# Shaping a minibinder for an Acinetobacter deaminase-reductase domain protein

The target is an Acinetobacter protein containing a bacterial bifunctional deaminase-reductase C-terminal domain. Its site combines largely hydrophobic strands with surrounding helices and loops that mix nonpolar, polar and acidic side chains.

Target sequence, possibly a single domain: MSIKGYIASSADGYIASVDGSVDFLTPYQHIDCGYDQFIQDIDIVVMGRKTYEVICELGDQWPYPEQQGIIVSSNSDLALTHPSLSVWNQDLFRLVEHLKSKTEINVWIVGGTQLQNFFIENNLLDVLEVFEMPVMLGDGIPLFPKFNCPSYALKSIHAEMIEETIIKKTYHFK

Starting binder, 73 residues: SREERLRRQLTRMHRVGPGSSFSLLPLRYRQLKNFDQDDGESAAAIIRRFLDDEGSKLSPSFREFLEVFVEHA

This is the structural model for those sequences.
Amino acid sequence: MSIKGYIASSADGYIASVDGSVDFLTPYQHIDCGYDQFIQDIDIVVMGRKTYEVICELGDQWPYPEQQGIIVSSNSDLALTHPSLSVWNQDLFRLVEHLKSKTEINVWIVGGTQLQNFFIENNLLDVLEVFEMPVMLGDGIPLFPKFNCPSYALKSIHAEMIEETIIKKTYHFK
Amino acid sequence: SREERLRRQLTRMHRVGPGSSFSLLPLRYRQLKNFDQDDGESAAAIIRRFLDDEGSKLSPSFREFLEVFVEHA
């Protein structure tokens, strides 16, 4: 089983502007970053309630119909728009134990930022795909927040250029 | 109508904004690409008219999002 991240960053290491905007990504939105290949191997999507609500507002159809979905929320009565969805209202380390009890599955931590930070801060990702855009933001929400663990080596890093524009970095943590 | 359906989708996308996560940007772009899988007028053609009609009312960032889609459609 594998717990995965999929995210873009500025060249100077931010995933969003200070106000949470990702407008810096817009000029590059037409570039194929391999999303179709990424998603087809995912069995479970995990997201926060705020991210879930944004996705529901964006359109009429749930975008992850072939995956199970877990919505992290303290509200167990949250209205669900697709039968593949469930609510997780327990602590996040219990969620990680639950996910790791499953064999031969791939899990994508969709977001938002707080959920992604929990997994990064606690070294709970197995793989992180980072798409580094040719933009300097100068300030913002950092890709790698401060964490309280001792420093550690990654298993490996792979990098490749996409359209001579975007650096795809694949971090293998374990 | 097909055009009315897409214009409603564009209005929703504008209201929601670019989102706070990279994972949501592929979603918006894919929704527009998927619209072209149906028979009928292309999303790019409809969006061009939408920009002509409503473009001055859109945020600069959403206008850029639509223009990039049309350019690369």

All structures and binding effects here are inferred by computation, not observed in experiments. Each candidate is made from and compared with the reference, the best design so far. Residues belong to the binder unless marked as the target's.

## The acidic rim and the binder's loop

Problem: What follows from changing Arg12 to Tyr, Arg30 to Phe, Phe65 to Gln and His72 to Leu, across helices 1, 2 and 4?

Solution: The candidate is far inferior by the score. The reference has salt bridges from Arg12 to target Asp60 and Arg30 to target Asp36, while Phe65 and His72 meet target Gln29 and His30. Losing these may matter, but the candidate cannot be placed reliably, and no replacement is isolated.

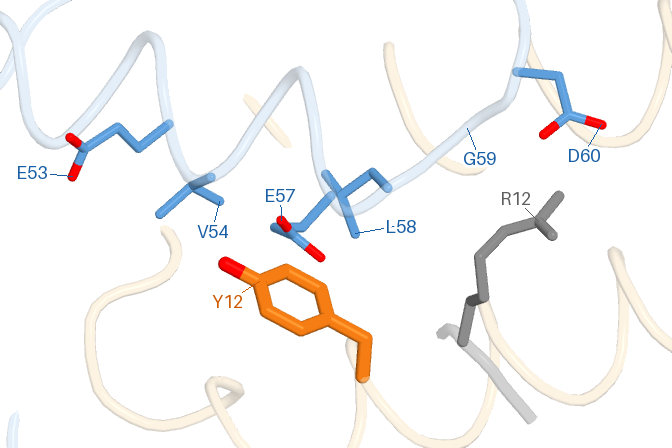
Arg12 to Tyr near target Glu57 and Asp60, with the old side chain gray, the new orange and target residues blue. Each close-up shows one of several predicted models, with close polar atoms joined by dashes; a bond that most other predictions lack is treated as absent in the text.

Problem: How does Gln9 to Leu, in helix 1, fare?

Solution: It scores about level, so the reference stays. Leucine cannot keep glutamine's hydrogen bond to the target Leu58 backbone, but Gln31 forms one, perhaps compensating. Arg30's salt bridge also disappears.

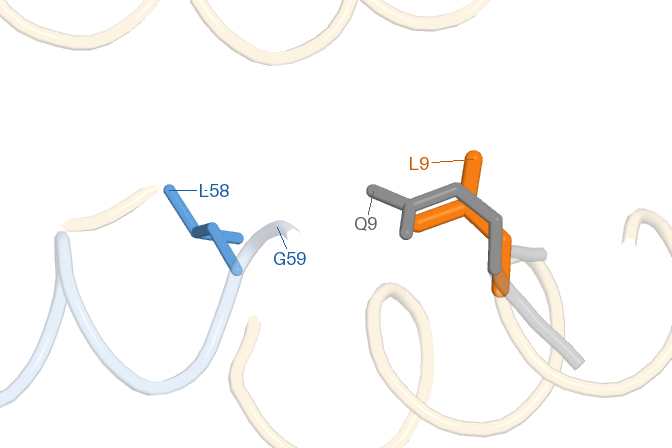
Gln9 to Leu beside target Leu58 and Gly59.

Problem: What does Ser20 to Thr do in the loop before helix 2?

Solution: The score hardly moves, and serine stays. Either small hydroxyl side chain only grazes target Gly20 and Thr113, suggesting little for an added methyl group to gain.

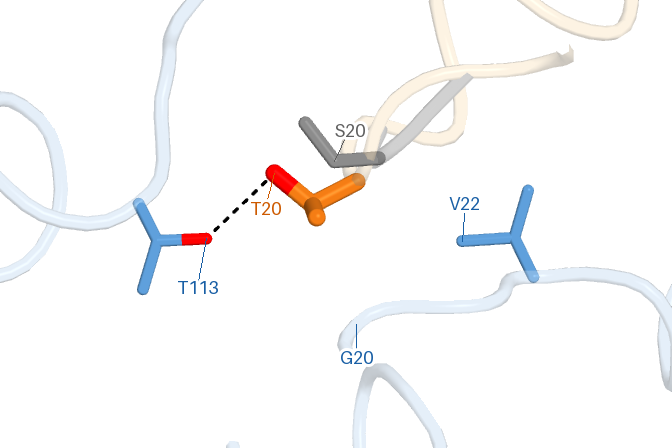
Ser20 to Thr near target Gly20, Val22 and Thr113.

Problem: What about Ser21 to Phe in that loop, with Arg28 to Ala, Glu64 to Arg and Phe65 to Arg in helices 2 and 4?

Solution: This combination underperforms in silico. Phe21 gains packing against target Val110 and Gly111, but Ala28 scarcely reaches target Leu58, where arginine rested. Position 64 loses target Pro27, and position 65 shifts its packing from target Gln29 to Thr26. Together, the losses may outweigh the gain.

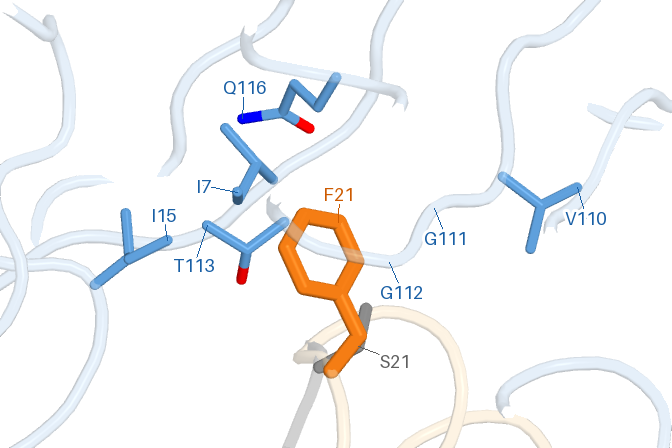
Ser21 to Phe near target Val110 and Gly111.

Problem: How does Arg30 to Lys, in helix 2, compare?

Solution: It is comparable by the score and is not adopted. Lysine gives up packing against target Tyr35 but preserves the positive charge and the salt bridge to target Asp36, which may suffice.

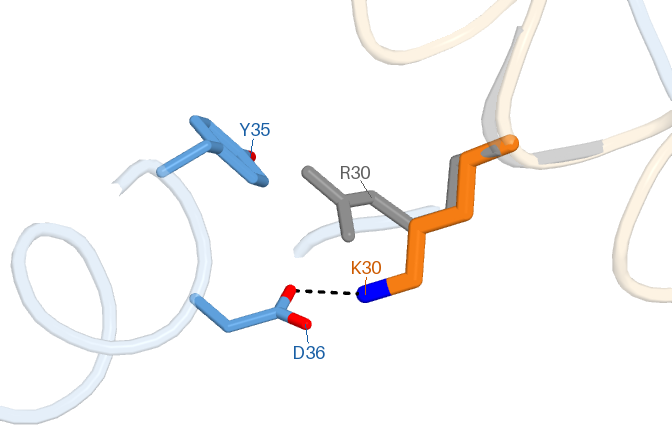
Arg30 to Lys beside target Tyr35 and Asp36.

## The strand pocket and its flanking helices

Problem: What happens with Val16 to Ala in helix 1, Ser23 to Glu in helix 2, and Glu64 to Tyr and Phe69 to Tyr in helix 4?

Solution: The candidate outperforms in silico and becomes the reference. Position 23 stays against target Trp108 and trades a hydrogen bond to the target Val110 backbone for one to target Tyr64, plausibly through glutamate's longer reach. The binder's own Tyr64 lies against target Thr26 and Pro27, as glutamate did. Ala16 keeps target Glu57 but loses Leu58, and position 69 still only brushes target Gln29. The credit belongs to the set.

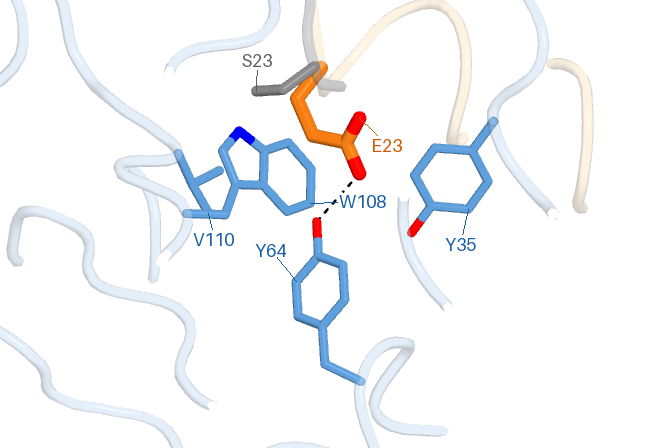
Ser23 to Glu among target Tyr64, Trp108 and Val110.

Problem: What does Ser21 to Phe do alone?

Solution: It roughly ties in silico, so serine remains. Like serine, the ring only skims target Val110 here, apparently burying little of its added surface.

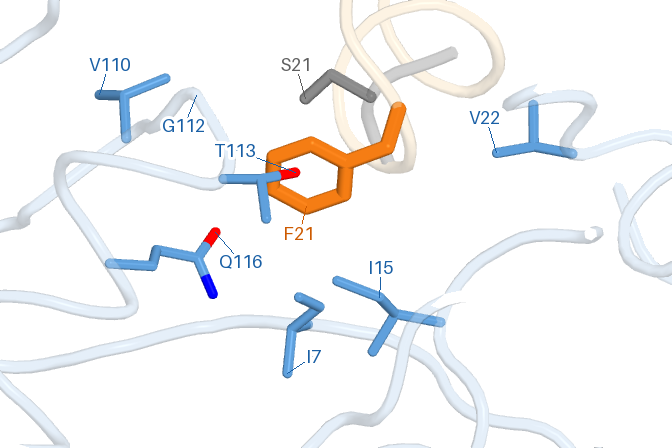
Ser21 to Phe near target Val110 and Gly112.

Problem: How does the binder respond to Tyr64 to Gln?

Solution: The result is inferior by the score. Glutamine keeps target Thr26 but loses Pro27, and Ser61 loses its hydrogen bond to target Asp23. Aromatic rings stack well against proline, which may explain the preference for tyrosine.

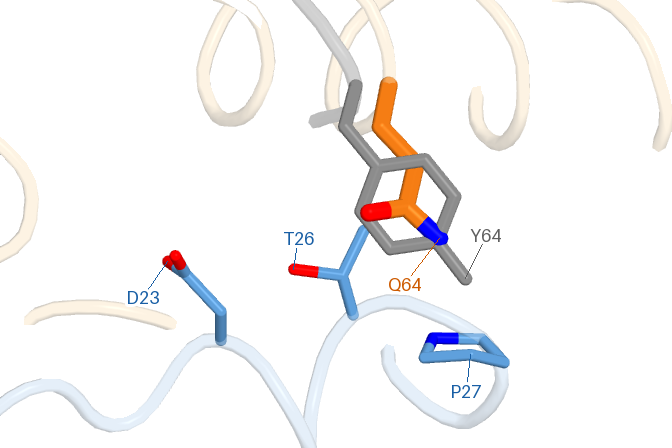
Tyr64 to Gln beside target Asp23, Thr26 and Pro27.

Problem: What results from Phe22 to Gln, Arg28 to Gln and Arg30 to Val in helix 2, plus Tyr64 to Asn?

Solution: The candidate underperforms heavily in silico, and the binder shifts position. Phe22 had filled a pocket formed by target Tyr6, Ile7, Ala8 and Leu25. Glutamine hydrogen bonds to the backbone of target Ala8 and Ile15 but loses target Tyr6 and Ile7. Gln28 retains target Leu58, Val30 leaves target Tyr35, and Asn64 hardly reaches target Thr26. Poorer pocket filling is one plausible cause among several.

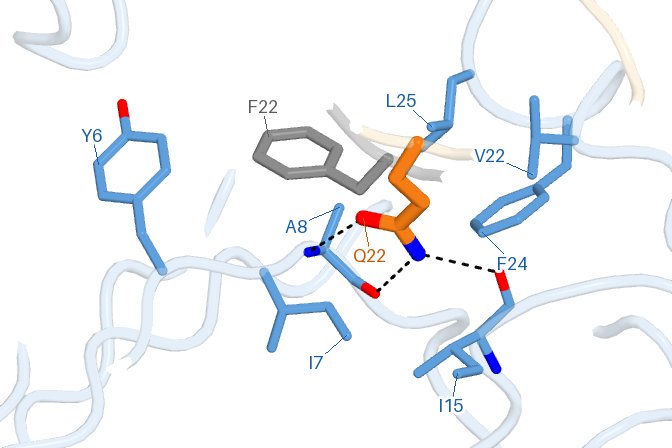
Phe22 to Gln among target Tyr6, Ile7, Ala8 and Leu25.

## The faces of helix 2

Problem: What is the effect of Leu27 to Phe?

Solution: By the score, phenylalanine is inferior. Leucine nestles against target Ile55, Leu58 and Pro63, whereas the ring loses target Ile55. Shape seems to matter more than hydrophobic bulk here.

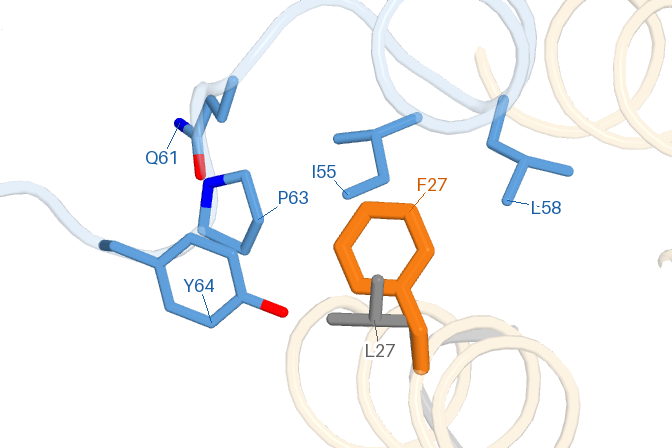
Leu27 to Phe near target Ile55, Leu58 and Pro63.

Problem: Where does Arg30 to Ile leave the design?

Solution: It underperforms in silico. Either residue rests against target Tyr35, and this reference already lacks the salt bridge to target Asp36, so direct contacts do not explain the drop. Indirect losses may contribute: Glu23's hydrogen bond to target Tyr64 and Gln31's packing against target Leu58.

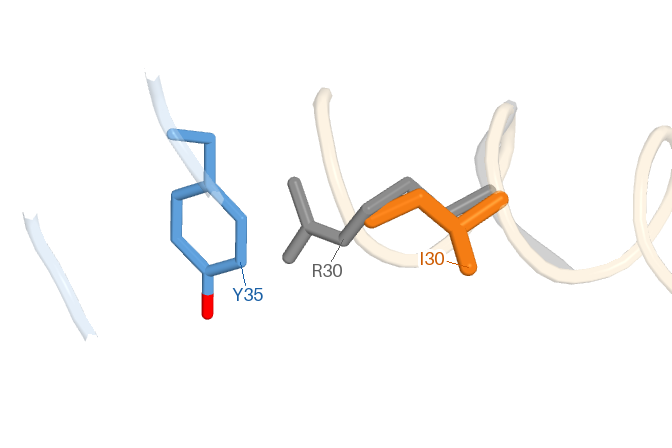
Arg30 to Ile beside target Tyr35.

Problem: How do Leu25 to Phe, Arg30 to Ser, Gln31 to Ala and Tyr64 to Arg perform together?

Solution: They are inferior by the score. Phe25 extends its packing beyond target Leu25 to Thr26 and Gln29. However, the shorter Ser30 and Ala31 let go of target Tyr35 and Leu58, and Arg64 loses target Pro27 while only grazing Thr26. Their separate effects cannot be untangled.

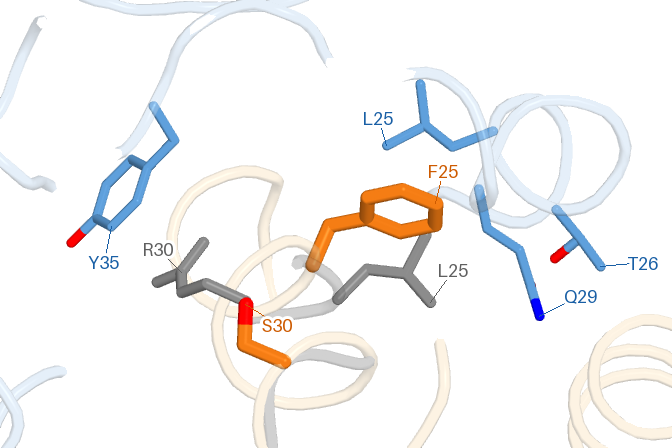
Leu25 to Phe and Arg30 to Ser near target Leu25, Thr26, Gln29 and Tyr35.

Problem: What does Leu24 to Ala change?

Solution: Alanine underperforms in silico. Leucine sits against target Val54 and Ile55, whereas a methyl group scarcely reaches that helix, probably leaving the nonpolar patch poorly covered.

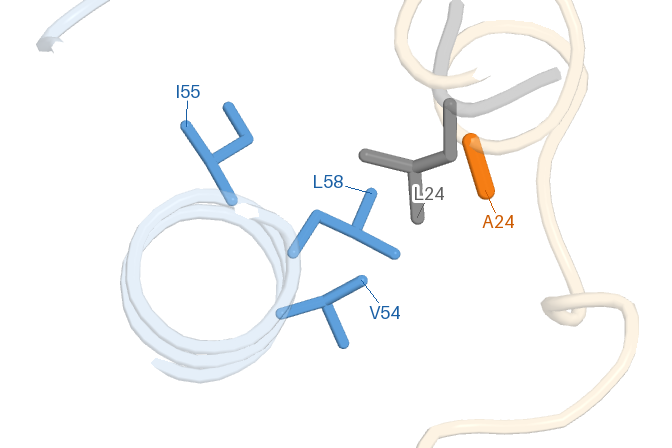
Leu24 to Ala beside target Val54, Ile55 and Leu58.

Problem: And Leu25 to Gln?

Solution: Superior by the score, this candidate becomes the reference. Glutamine keeps leucine's contact with target Leu25, adds target Val22 and hydrogen bonds to target Thr26. This partly polar spot appears to suit a carbon chain ending in an amide.

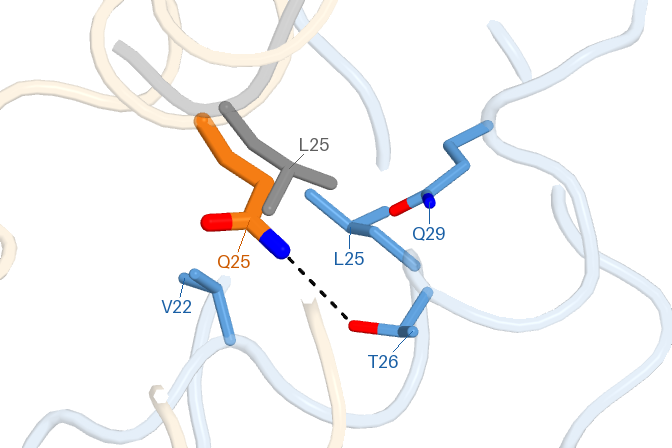
Leu25 to Gln among target Val22, Leu25, Thr26 and Gln29.

## Around target Leu58, Gln29 and Tyr35

Problem: How does Met13 to Lys, in helix 1, fare?

Solution: It is far inferior by the score. Methionine lies against target Leu58, while the lysine candidate has no dependable modelled placement. A charge in nonpolar surroundings may disturb the interface or the binder's fold.

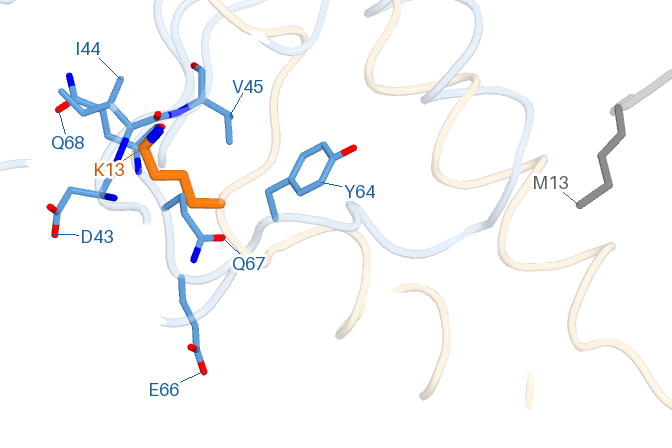
Met13 to Lys, laid onto the reference's pose, with target Asp43, Tyr64 and Glu66.

Problem: What comes of Tyr69 to Gln, in helix 4?

Solution: In silico, it underperforms by a wide margin. Tyrosine only brushes target Gln29, and the candidate's placement is uncertain, so contacts offer no explanation. An aromatic ring here, phenylalanine or tyrosine, may support the binder's own structure.

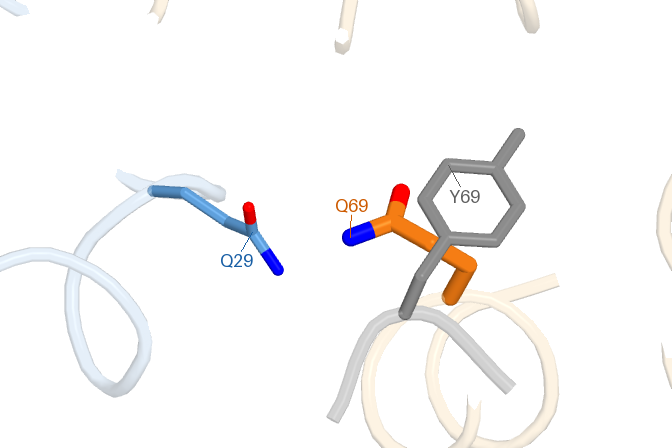
Tyr69 to Gln near target Gln29.

Problem: What does Pro26 to Ile do in helix 2?

Solution: It outperforms in silico and is carried forward. Proline makes no lasting target contact, whereas isoleucine rests against target Tyr35, and Phe22 gains target Cys33 and Phe131. Added nonpolar packing may help, as may restoring a backbone NH to the helix.

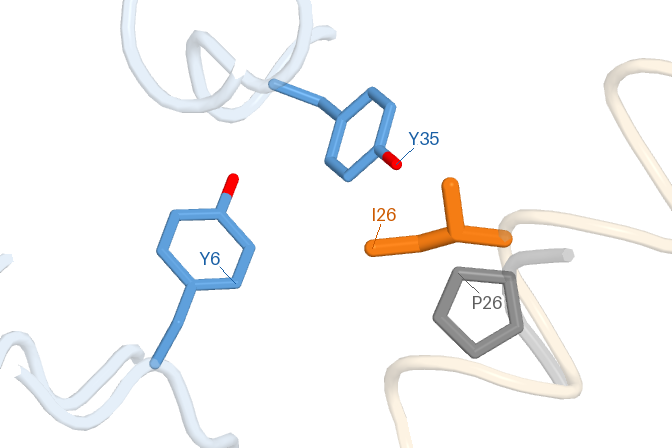
Pro26 to Ile beside target Tyr6 and Tyr35.

## The whole interface

The best design carries Val16 to Ala, Ser23 to Glu, Leu25 to Gln, Pro26 to Ile, Glu64 to Tyr and Phe69 to Tyr. It is far superior to the start by the score, with a confidently predicted interface.

Final sequence: SREERLRRQLTRMHRAGPGSSFELQILRYRQLKNFDQDDGESAAAIIRRFLDDEGSKLSPSFRYFLEVYVEHA

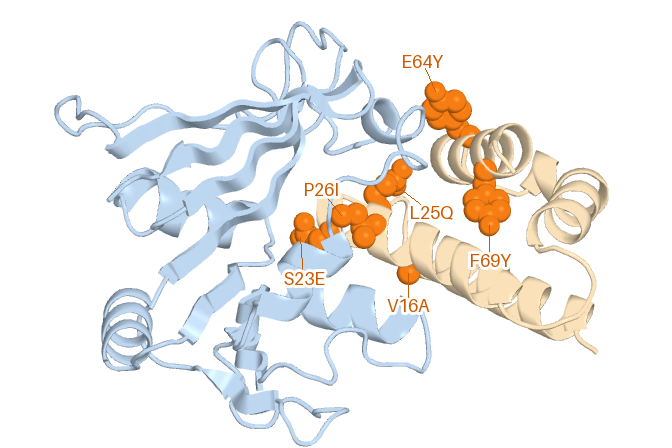
The final complex, target pale blue and binder pale orange, with side chains that differ from the start as orange spheres.

The predictions favor a hydrophobic center on helix 2: Phe22 in the strand pocket, leucines at 24 and 27 around target Ile55, and Ile26 against target Tyr35. Beside these, Glu23 lies along target Trp108, and Gln25 offers an amide to target Thr26 and Gln29. On helix 4, they favor Tyr64 over target Pro27, with Phe65 against target Gln29.

At the acidic rim, the model pairs Arg12, Arg15 and Arg30 with target Asp60, Glu57 and Asp36, and lysine appears tolerated at 30. Support for positions 12, 15, 22, 23 and 65 rests on contacts or grouped replacements only.

The predictions disfavor alanine at 24, phenylalanine at 27, isoleucine at 30 and glutamine at 64. They weigh most heavily against lysine at 13 and glutamine at 69 among single replacements, so even a residue with little target contact deserves care.